# Mutations in a minibinder against histone acetyltransferase GCN5

The target is histone acetyltransferase GCN5 from Eurotiomycetidae.

Target sequence: MDELARAPRHGPHFNELRRFLNQIQNHKQAWTFLSPVNKDEVPDYYNVITSPMDLSAMEQRLGQDSYTAPKDLVANLTLIFSNCRPYNDATTVYAKCANKLEKYMWSLIKEIPEWFDLLEE

Starting binder sequence: SISEALREFLEAQMAFLSSDDDEDANMDDVADSVAEEYSDETLRFLADEFKEYEDELTYEERSLANFLIKTIEKALQ

Co-folded model of the target and the binder:
């Protein structure tokens, strides 16, 4: 009996969320969010930002089945974008990337009928 | 210290990735652009420079390098 055929390795949303996260990670505006901010180079960042998030942390959480529903993954993306604004001037590369990547995220969600509840706020 | 070639590459790619042109471009589109502009030999050199001088990069440059190493790998295949 093939053990790989007996049970899924991940939760019910994993493939859908993996595909969605891949689209976000591969967007050209995503590059600044791929890794955690370096404390040595931005020493007060973690004093200002109390709930840090980045795309590598989200990838780890997805692999650990920490996202039980699409809303939980989208909440972490929104956290990345909202963290960017208190620390960065609106004219910086980081603020511009966050705004464009957020626009892209909503454009993807608009094409997923099962996720339309997220569009209501 | 890192070479002038690596610095110029990073600056050019940061400007491109932050621009409004091709606003929904993805890693494959970036790889196509990189393959058009740089020879395979230059791309291999740049990938080696990223790995060798990782500690000398700022966090901004390392974030960019994580994305660009993947695009270089796609461009070289």
């Amino acid at each position: 009996m093939d053990e790989l055929a007996r049970a899924p390795r991940h939760g019910p949303h994993f493939n859908e969320l993996r595909r969605f996260l891949n689209q976000i990670q591969n967007h050209k505006q995503a590059w600044t969010f791929l890794s955690p901010v370096n404390k040595d180079e931005v020493p007060d960042y973690y004093n200002v930002i109390t709930s840090p998030m980045d795309l590598s942390a989200m990838e780890q959480r997805l692999g650990q089945d920490s996202y039980t529903a699409p809303k939980d993954l989208v909440a972490n993306l929104t956290l990345i974008f909202s963290n960017c604004r208190p620390y960065n001037d609106a004219t910086t590369v980081y603020a511009k990337c966050a705004n464009k990547l957020e626009k892209y995220m909503w454009s993807l969600i608009k094409e997923i009928p099962e996720w339309f509840d997220l569009l209501e706020e | 210290s890192i070479s002038e070639a690596l610095r110029e590459f990073l600056e050019a790619q940061m400007a491109f990735l932050s621009s409004d042109d091709d606003e929904d471009a993805n890693m494959d589109d970036v790889a196509d652009s990189v393959a058009e502009e740089y020879s395979d030999e230059t791309l291999r050199f740049l990938a080696d420079e990223f790995k060798e001088y990782e500690d000398e990069l700022t966090y901004e440059e390392r974030s960019l390098a994580n994305f660009l190493i993947k695009t270089i790998e796609k461009a070289l295949q």

All structures and binding effects here are computed estimates that only experiments could confirm.

## The first helix and the loop region

Round 1 mutates binder Asp24 to His and Met27 to His. It seems from the prediction that this variant binds less strongly than the parent, the best design so far. Asp24 originally hydrogen-bonds to target His27 and lies against Tyr104, while Met27 pairs its backbone with target Asn26. The variant cannot be placed reliably, leaving the cause unresolved.

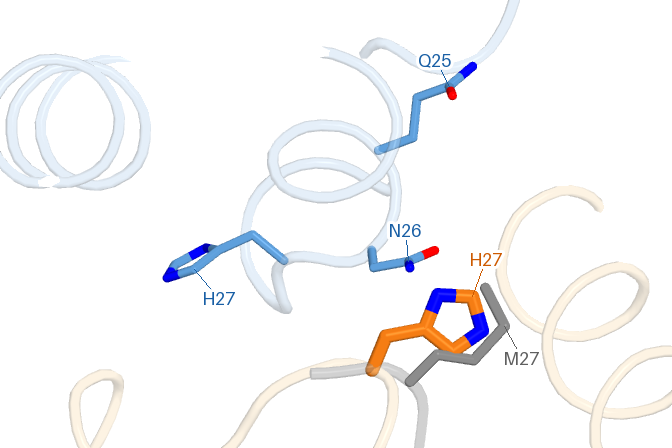
Binder Met27 to His near target Gln25, Asn26 and His27, with the old side chain gray, the new one orange and target residues blue. These views use one predicted model apiece and draw its polar contacts as dashes; only those that persist from model to model count as bonds in the text.

Round 2 mutates Phe16 to Tyr. Seemingly, the variant's predicted affinity is higher than the parent's, and it is carried forward. Both residues form a backbone hydrogen bond to target Lys28, so the contacts do not explain the added hydroxyl's benefit.

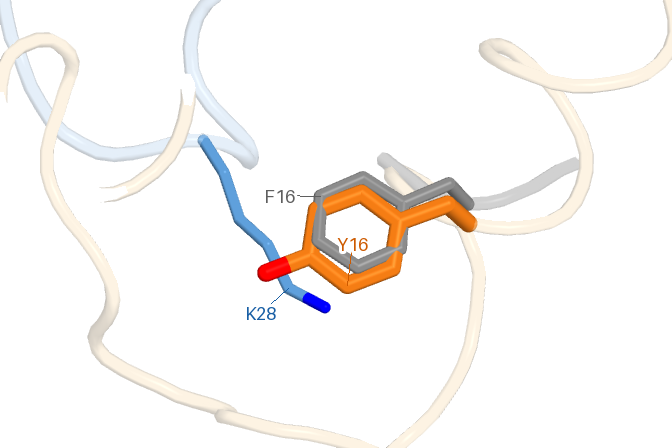
Binder Phe16 to Tyr beside target Lys28.

## The fourth helix and its flanking contacts

Round 3 builds Asp21 to Glu, Tyr59 to Arg and Glu60 to Ile into the parent. The variant is predicted to be neither stronger nor weaker, and the parent stays. Arg59 trades tyrosine's contacts with target Val37, Asn38 and Glu41 for Val42 and a hydrogen bond to Tyr94. Ile60 adds target Val93, Glu21 keeps the backbone bond to target Lys28, and binder Met14 leaves target Trp31. Gains and losses may cancel.

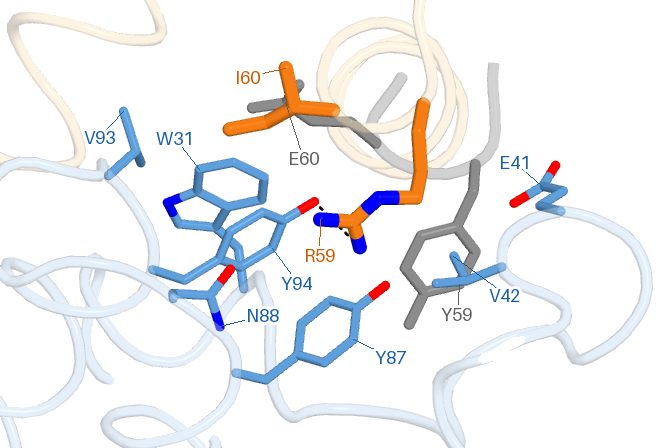
Binder Tyr59 to Arg and Glu60 to Ile, with target Trp31, Glu41, Val42, Val93 and Tyr94.

Round 4 mutates Met27 to Val, Ser39 to Gly and Asn66 to Thr. With these in place, the binder is predicted to outperform the parent, and all three are kept. Val27 preserves the pairing with target Asn26, and position 39 makes no lasting contact. Whereas Asn66 only grazes target Ser35, Thr66 rests against Leu34, a plausible but unisolated source of the gain.

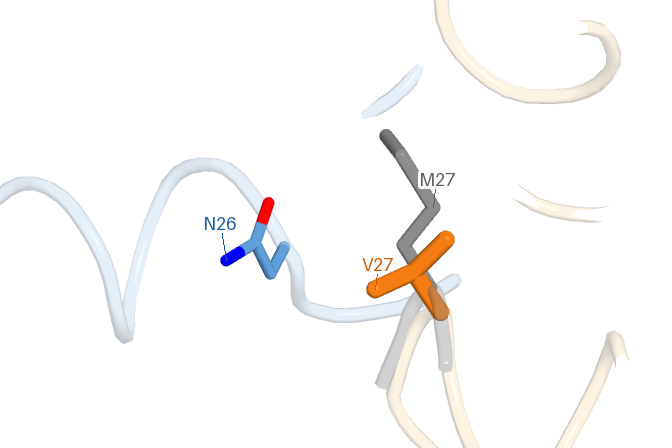
Binder Met27 to Val beside target Asn26.

## The loop region along target residues 26 to 29

Round 5 mutates Asp22 to Glu. The variant's computed affinity comes out behind the parent's. The residue's marginal contact shifts from target Lys28 to Lys100. Binder Asp20 exchanges its salt bridge with Lys100 for a backbone bond, and binder Ser19 and Asp21 lose backbone bonds to Lys28. One extra methylene apparently disturbs the loop.

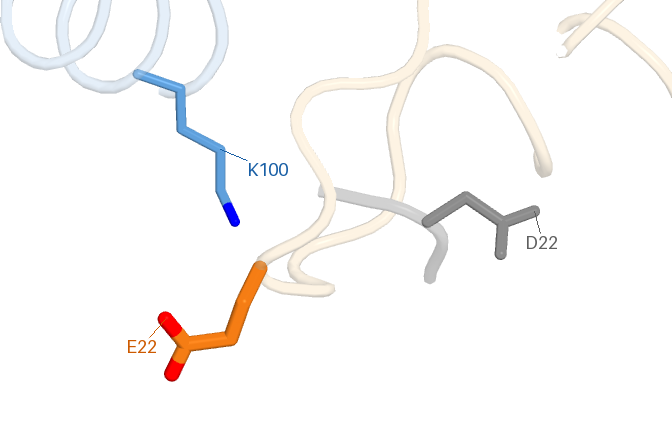
Binder Asp22 to Glu near target Lys100, with the old binder laid onto the new pose.

Round 6 mutates Ser18 to Asn and binder Asn26 to Arg. All told, the variant is predicted to bind more weakly and is dropped. Ser18 sits against target Val93, which the larger Asn hardly reaches, while Arg26 still touches target Asn26. Binder Ser19 also loses a backbone bond to target Gln29, suggesting a poorer loop fit.

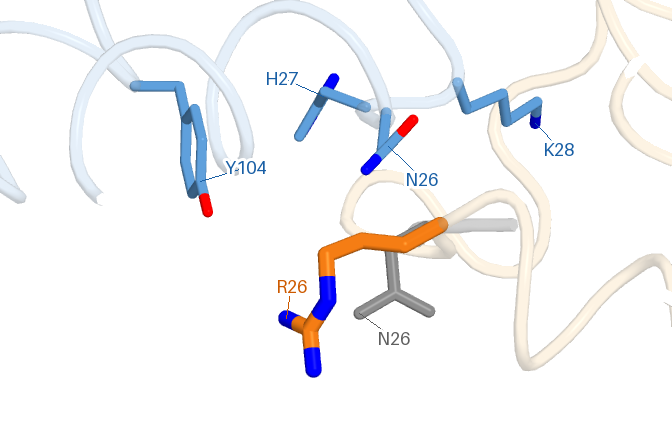
Binder Asn26 to Arg, with target Asn26, His27, Lys28 and Tyr104.

Round 7 mutates Ala25 to Tyr and Lys70 to Gln. It seems that the variant binds far less strongly than the parent in the model, and no dependable complex emerges. Ala25 lies against target Lys28, backbone bonded to backbone, and Lys70 hydrogen-bonds to target Asn26. A ring may crowd the first site, or glutamine may fall short of the second.

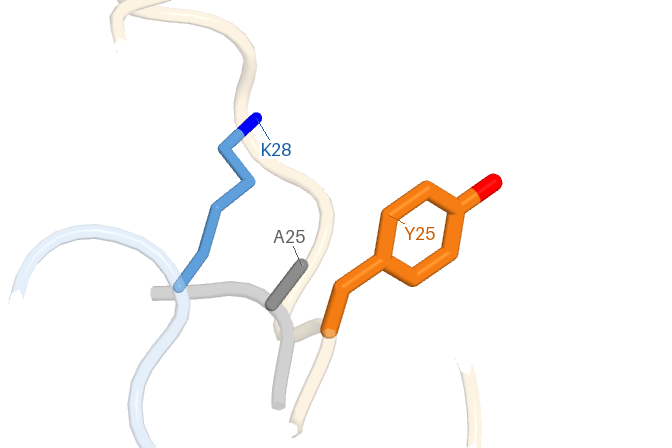
Binder Ala25 to Tyr beside target Lys28.

Round 8 mutates Val27 to Phe. Seemingly, the computed affinity is lower than the parent's. The pairing with target Asn26 survives, but binder Phe67 loses target His27, and binder Tyr59 shifts from target Pro36 to Val42. The bulky ring may displace the fourth helix.

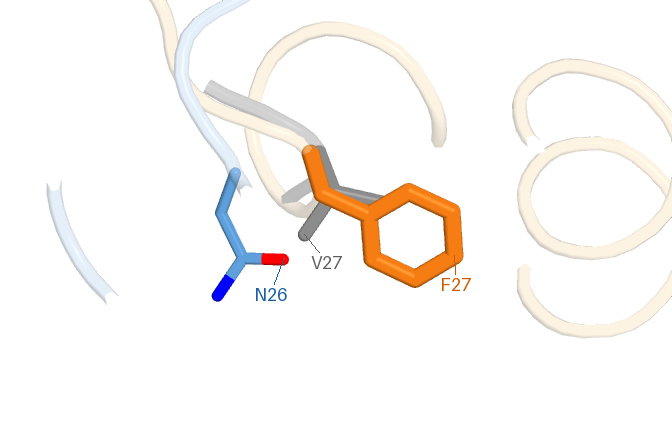
Binder Val27 to Phe beside target Asn26.

## The surface around target His27, Trp31 and Leu34

Round 9 builds Asp24 to Leu and Leu64 to Ala into the parent. The variant is predicted to be much the weaker binder, with no trustworthy placement. Leucine cannot replace Asp24's side-chain hydrogen bonding at target His27, and alanine offers less surface than Leu64 to target Trp31. This round cannot separate the two.

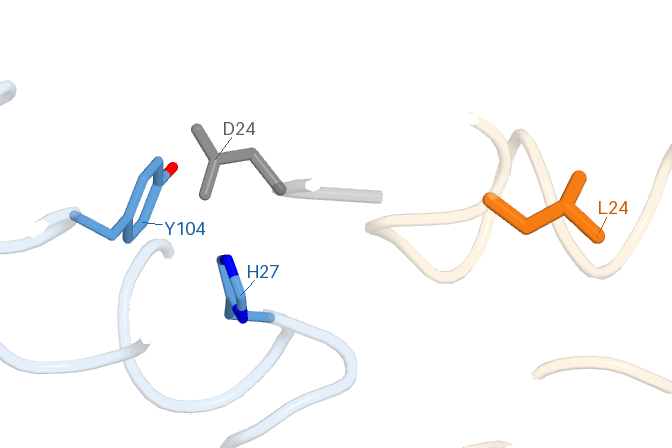
Binder Asp24 to Leu near target His27 and Tyr104, with the variant laid onto the parent's pose.

Round 10 mutates Ala25 to Ser, binder Asn26 to Met and Phe67 to Tyr. With these in place, the binder is predicted to underperform the parent badly, and its position is uncertain. In the parent, Phe67 nestles among target Asn26, His27, Lys28, Trp31 and Leu34. A hydroxyl may fit poorly there or at position 25 beside target Lys28, and Met26 could also contribute.

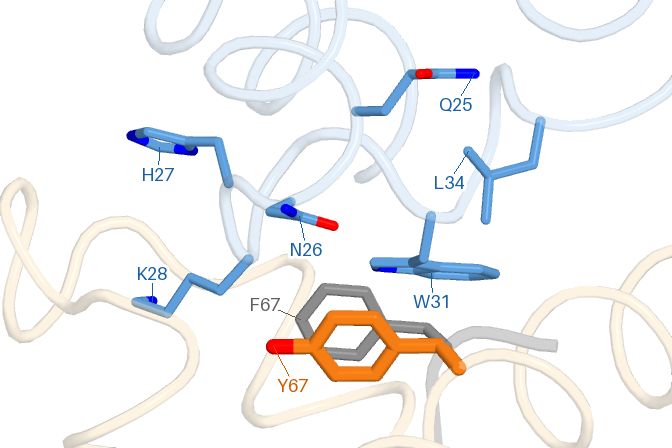
Binder Phe67 to Tyr among target Gln25, Asn26, His27, Lys28, Trp31 and Leu34, with the variant laid onto the parent's pose.

Round 11 mutates Thr66 to Gln. The variant's predicted affinity comes out ahead, making it the new parent. Glutamine keeps the contact with target Leu34 and adds a hydrogen bond to Ser35. This apparently outweighs a lost salt bridge between binder Glu23 and target Lys103.

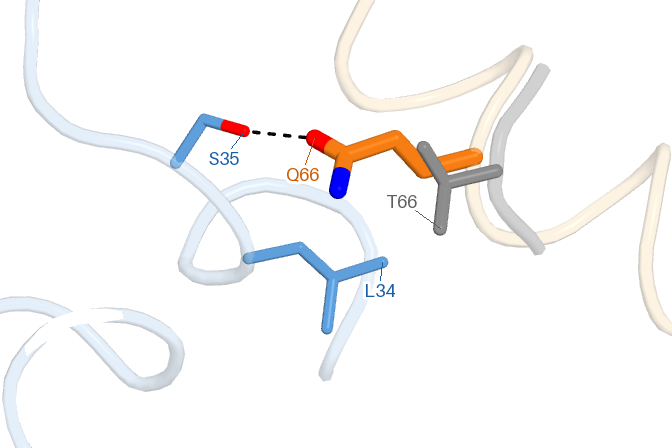
Binder Thr66 to Gln beside target Leu34 and Ser35.

Round 12 mutates Leu17 to Ile, Thr58 to Val and Glu60 to Leu. All told, the variant is expected to bind more weakly and is set aside. Ile17 retains target Lys28 and Trp31, and position 58 remains peripheral. Leu60 loses both glutamate's hydrogen bond and its packing with target Tyr94, a possible cause, since Ile60 kept that packing in round 3.

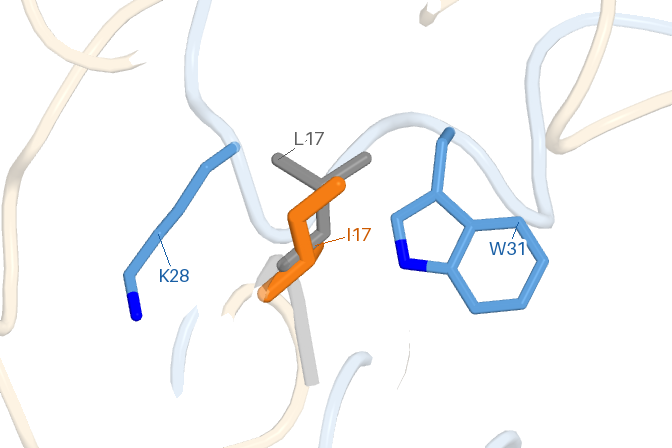
Binder Leu17 to Ile beside target Lys28 and Trp31.

Round 13 mutates Leu64 to Ala and Lys74 to Ser. It seems that the variant binds far more strongly than the parent in the model, and both mutations are kept. Ala64 still touches target Trp31, and position 74 has no persistent contact. Binder Leu17 gains a backbone bond to Trp31, while binder Glu23 gains one to target Gln29 and a salt bridge to Lys100. The smaller Ala64 may permit closer seating, though Ser74 could contribute. In hindsight, Asp24 to Leu is the likelier liability in round 9.

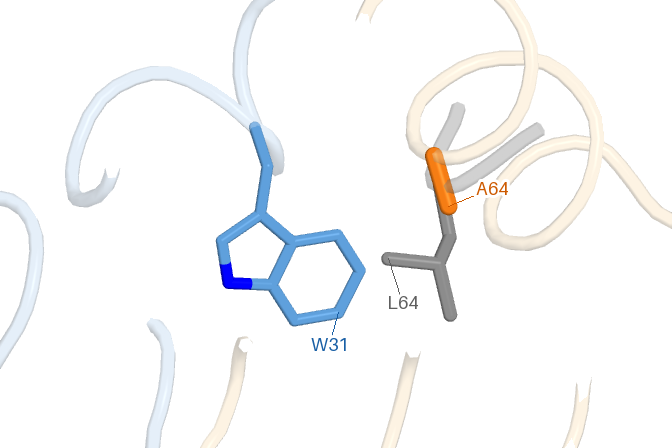
Binder Leu64 to Ala beside target Trp31.

Round 14 mutates Gln66 to Asn. Seemingly, the predicted affinity is far lower than the parent's. Asparagine keeps the hydrogen bond to target Ser35 but loses both glutamine's packing against Leu34 and its bond to that residue's backbone. The same amide, one methylene shorter, apparently cannot serve both partners.

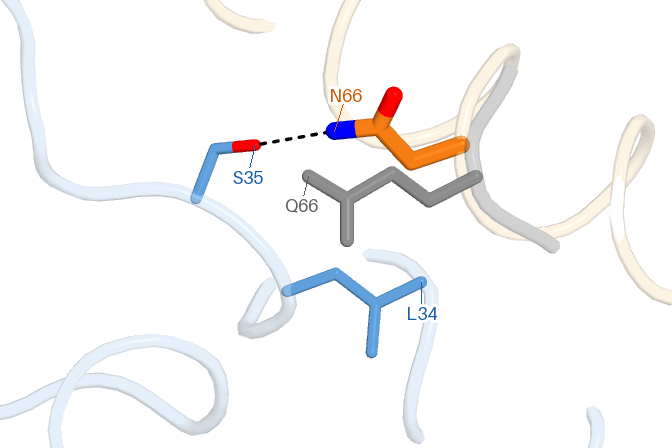
Binder Gln66 to Asn beside target Leu34 and Ser35.

Round 15 builds Leu17 to Ile and Asp21 to Leu into the parent. The variant is computed to be the weaker binder by a wide margin. Both positions keep their contacts, so the local picture explains little. Elsewhere, binder Met14 leaves target Trp31, and binder Glu23 and Tyr59 lose backbone bonds to target Gln29 and Glu41, respectively.

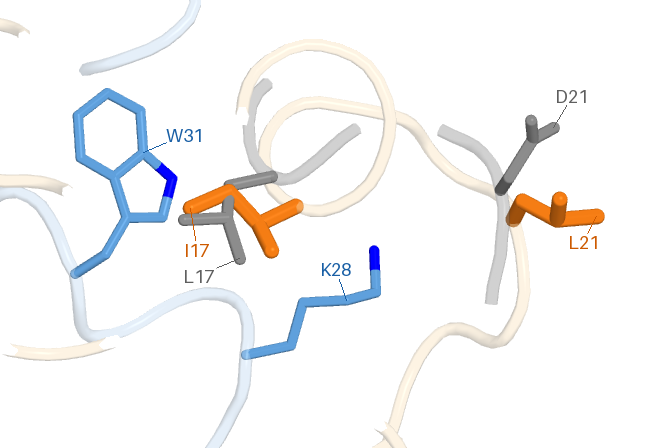
Binder Leu17 to Ile and Asp21 to Leu, with target Lys28 and Trp31.

Round 16 mutates binder Asn26 to Arg, Glu60 to Gly and Ser63 to Arg. With these in place, the binder is predicted to fall far below the parent. Position 26 remains marginal, and Gly60 gives up target Tyr94. Ser63 hydrogen-bonds to the backbone of target Trp31, Leu34 and Ser35, whereas Arg63 bonds only to that of Thr32. Arginine is probably too large for this site, though its effect is not isolated.

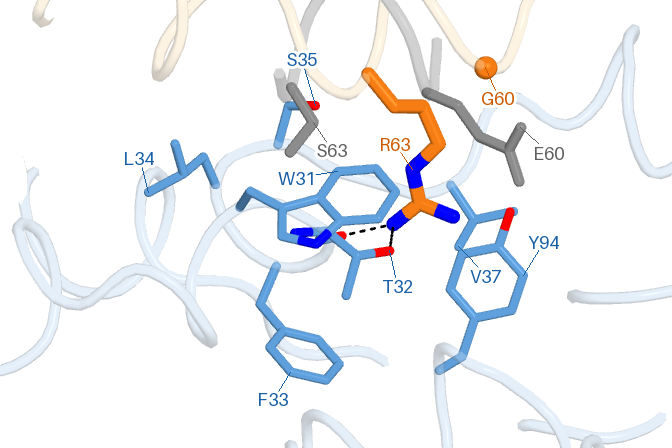
Binder Ser63 to Arg and Glu60 to Gly, with target Trp31 through Ser35, Val37 and Tyr94.

## The whole interface

The best design comes from round 13 and is predicted to bind far more strongly than the start, with a confidently modelled interface. It carries Phe16 to Tyr, Met27 to Val, Ser39 to Gly, Leu64 to Ala, Asn66 to Gln and Lys74 to Ser.

Final binder sequence: SISEALREFLEAQMAYLSSDDDEDANVDDVADSVAEEYGDETLRFLADEFKEYEDELTYEERSAAQFLIKTIESALQ

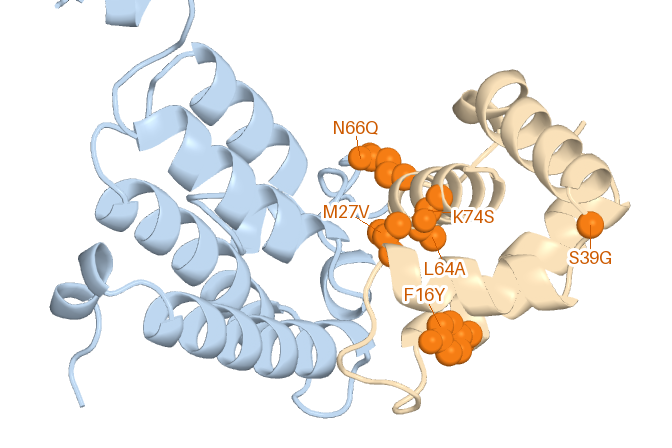
The final complex, with the target pale blue, the binder pale orange and side chains that differ from the start as orange spheres.

The predictions favor a binder loop that follows the backbone of target residues 26 to 29, with compact Ala25 and Val27 and with Tyr16 beside target Lys28. Acidic side chains anchor it: Asp24 at target His27, and Asp20 and Glu23 at target Lys100. Target Trp31 is covered by binder Met14, Leu17, Phe67 and the small Ala64.

On the fourth helix, the predictions favor a small hydroxyl at 63 for the target backbone, glutamine's reach at 66 for target Leu34 and Ser35, and a residue at 60 that engages target Tyr94. They disfavor Glu22, Phe27 and Asn66, each tested alone. Combined mutations suggest, less firmly, avoiding Ile17, replacements of Asp24, and enlargement of Ala25 or Ser63.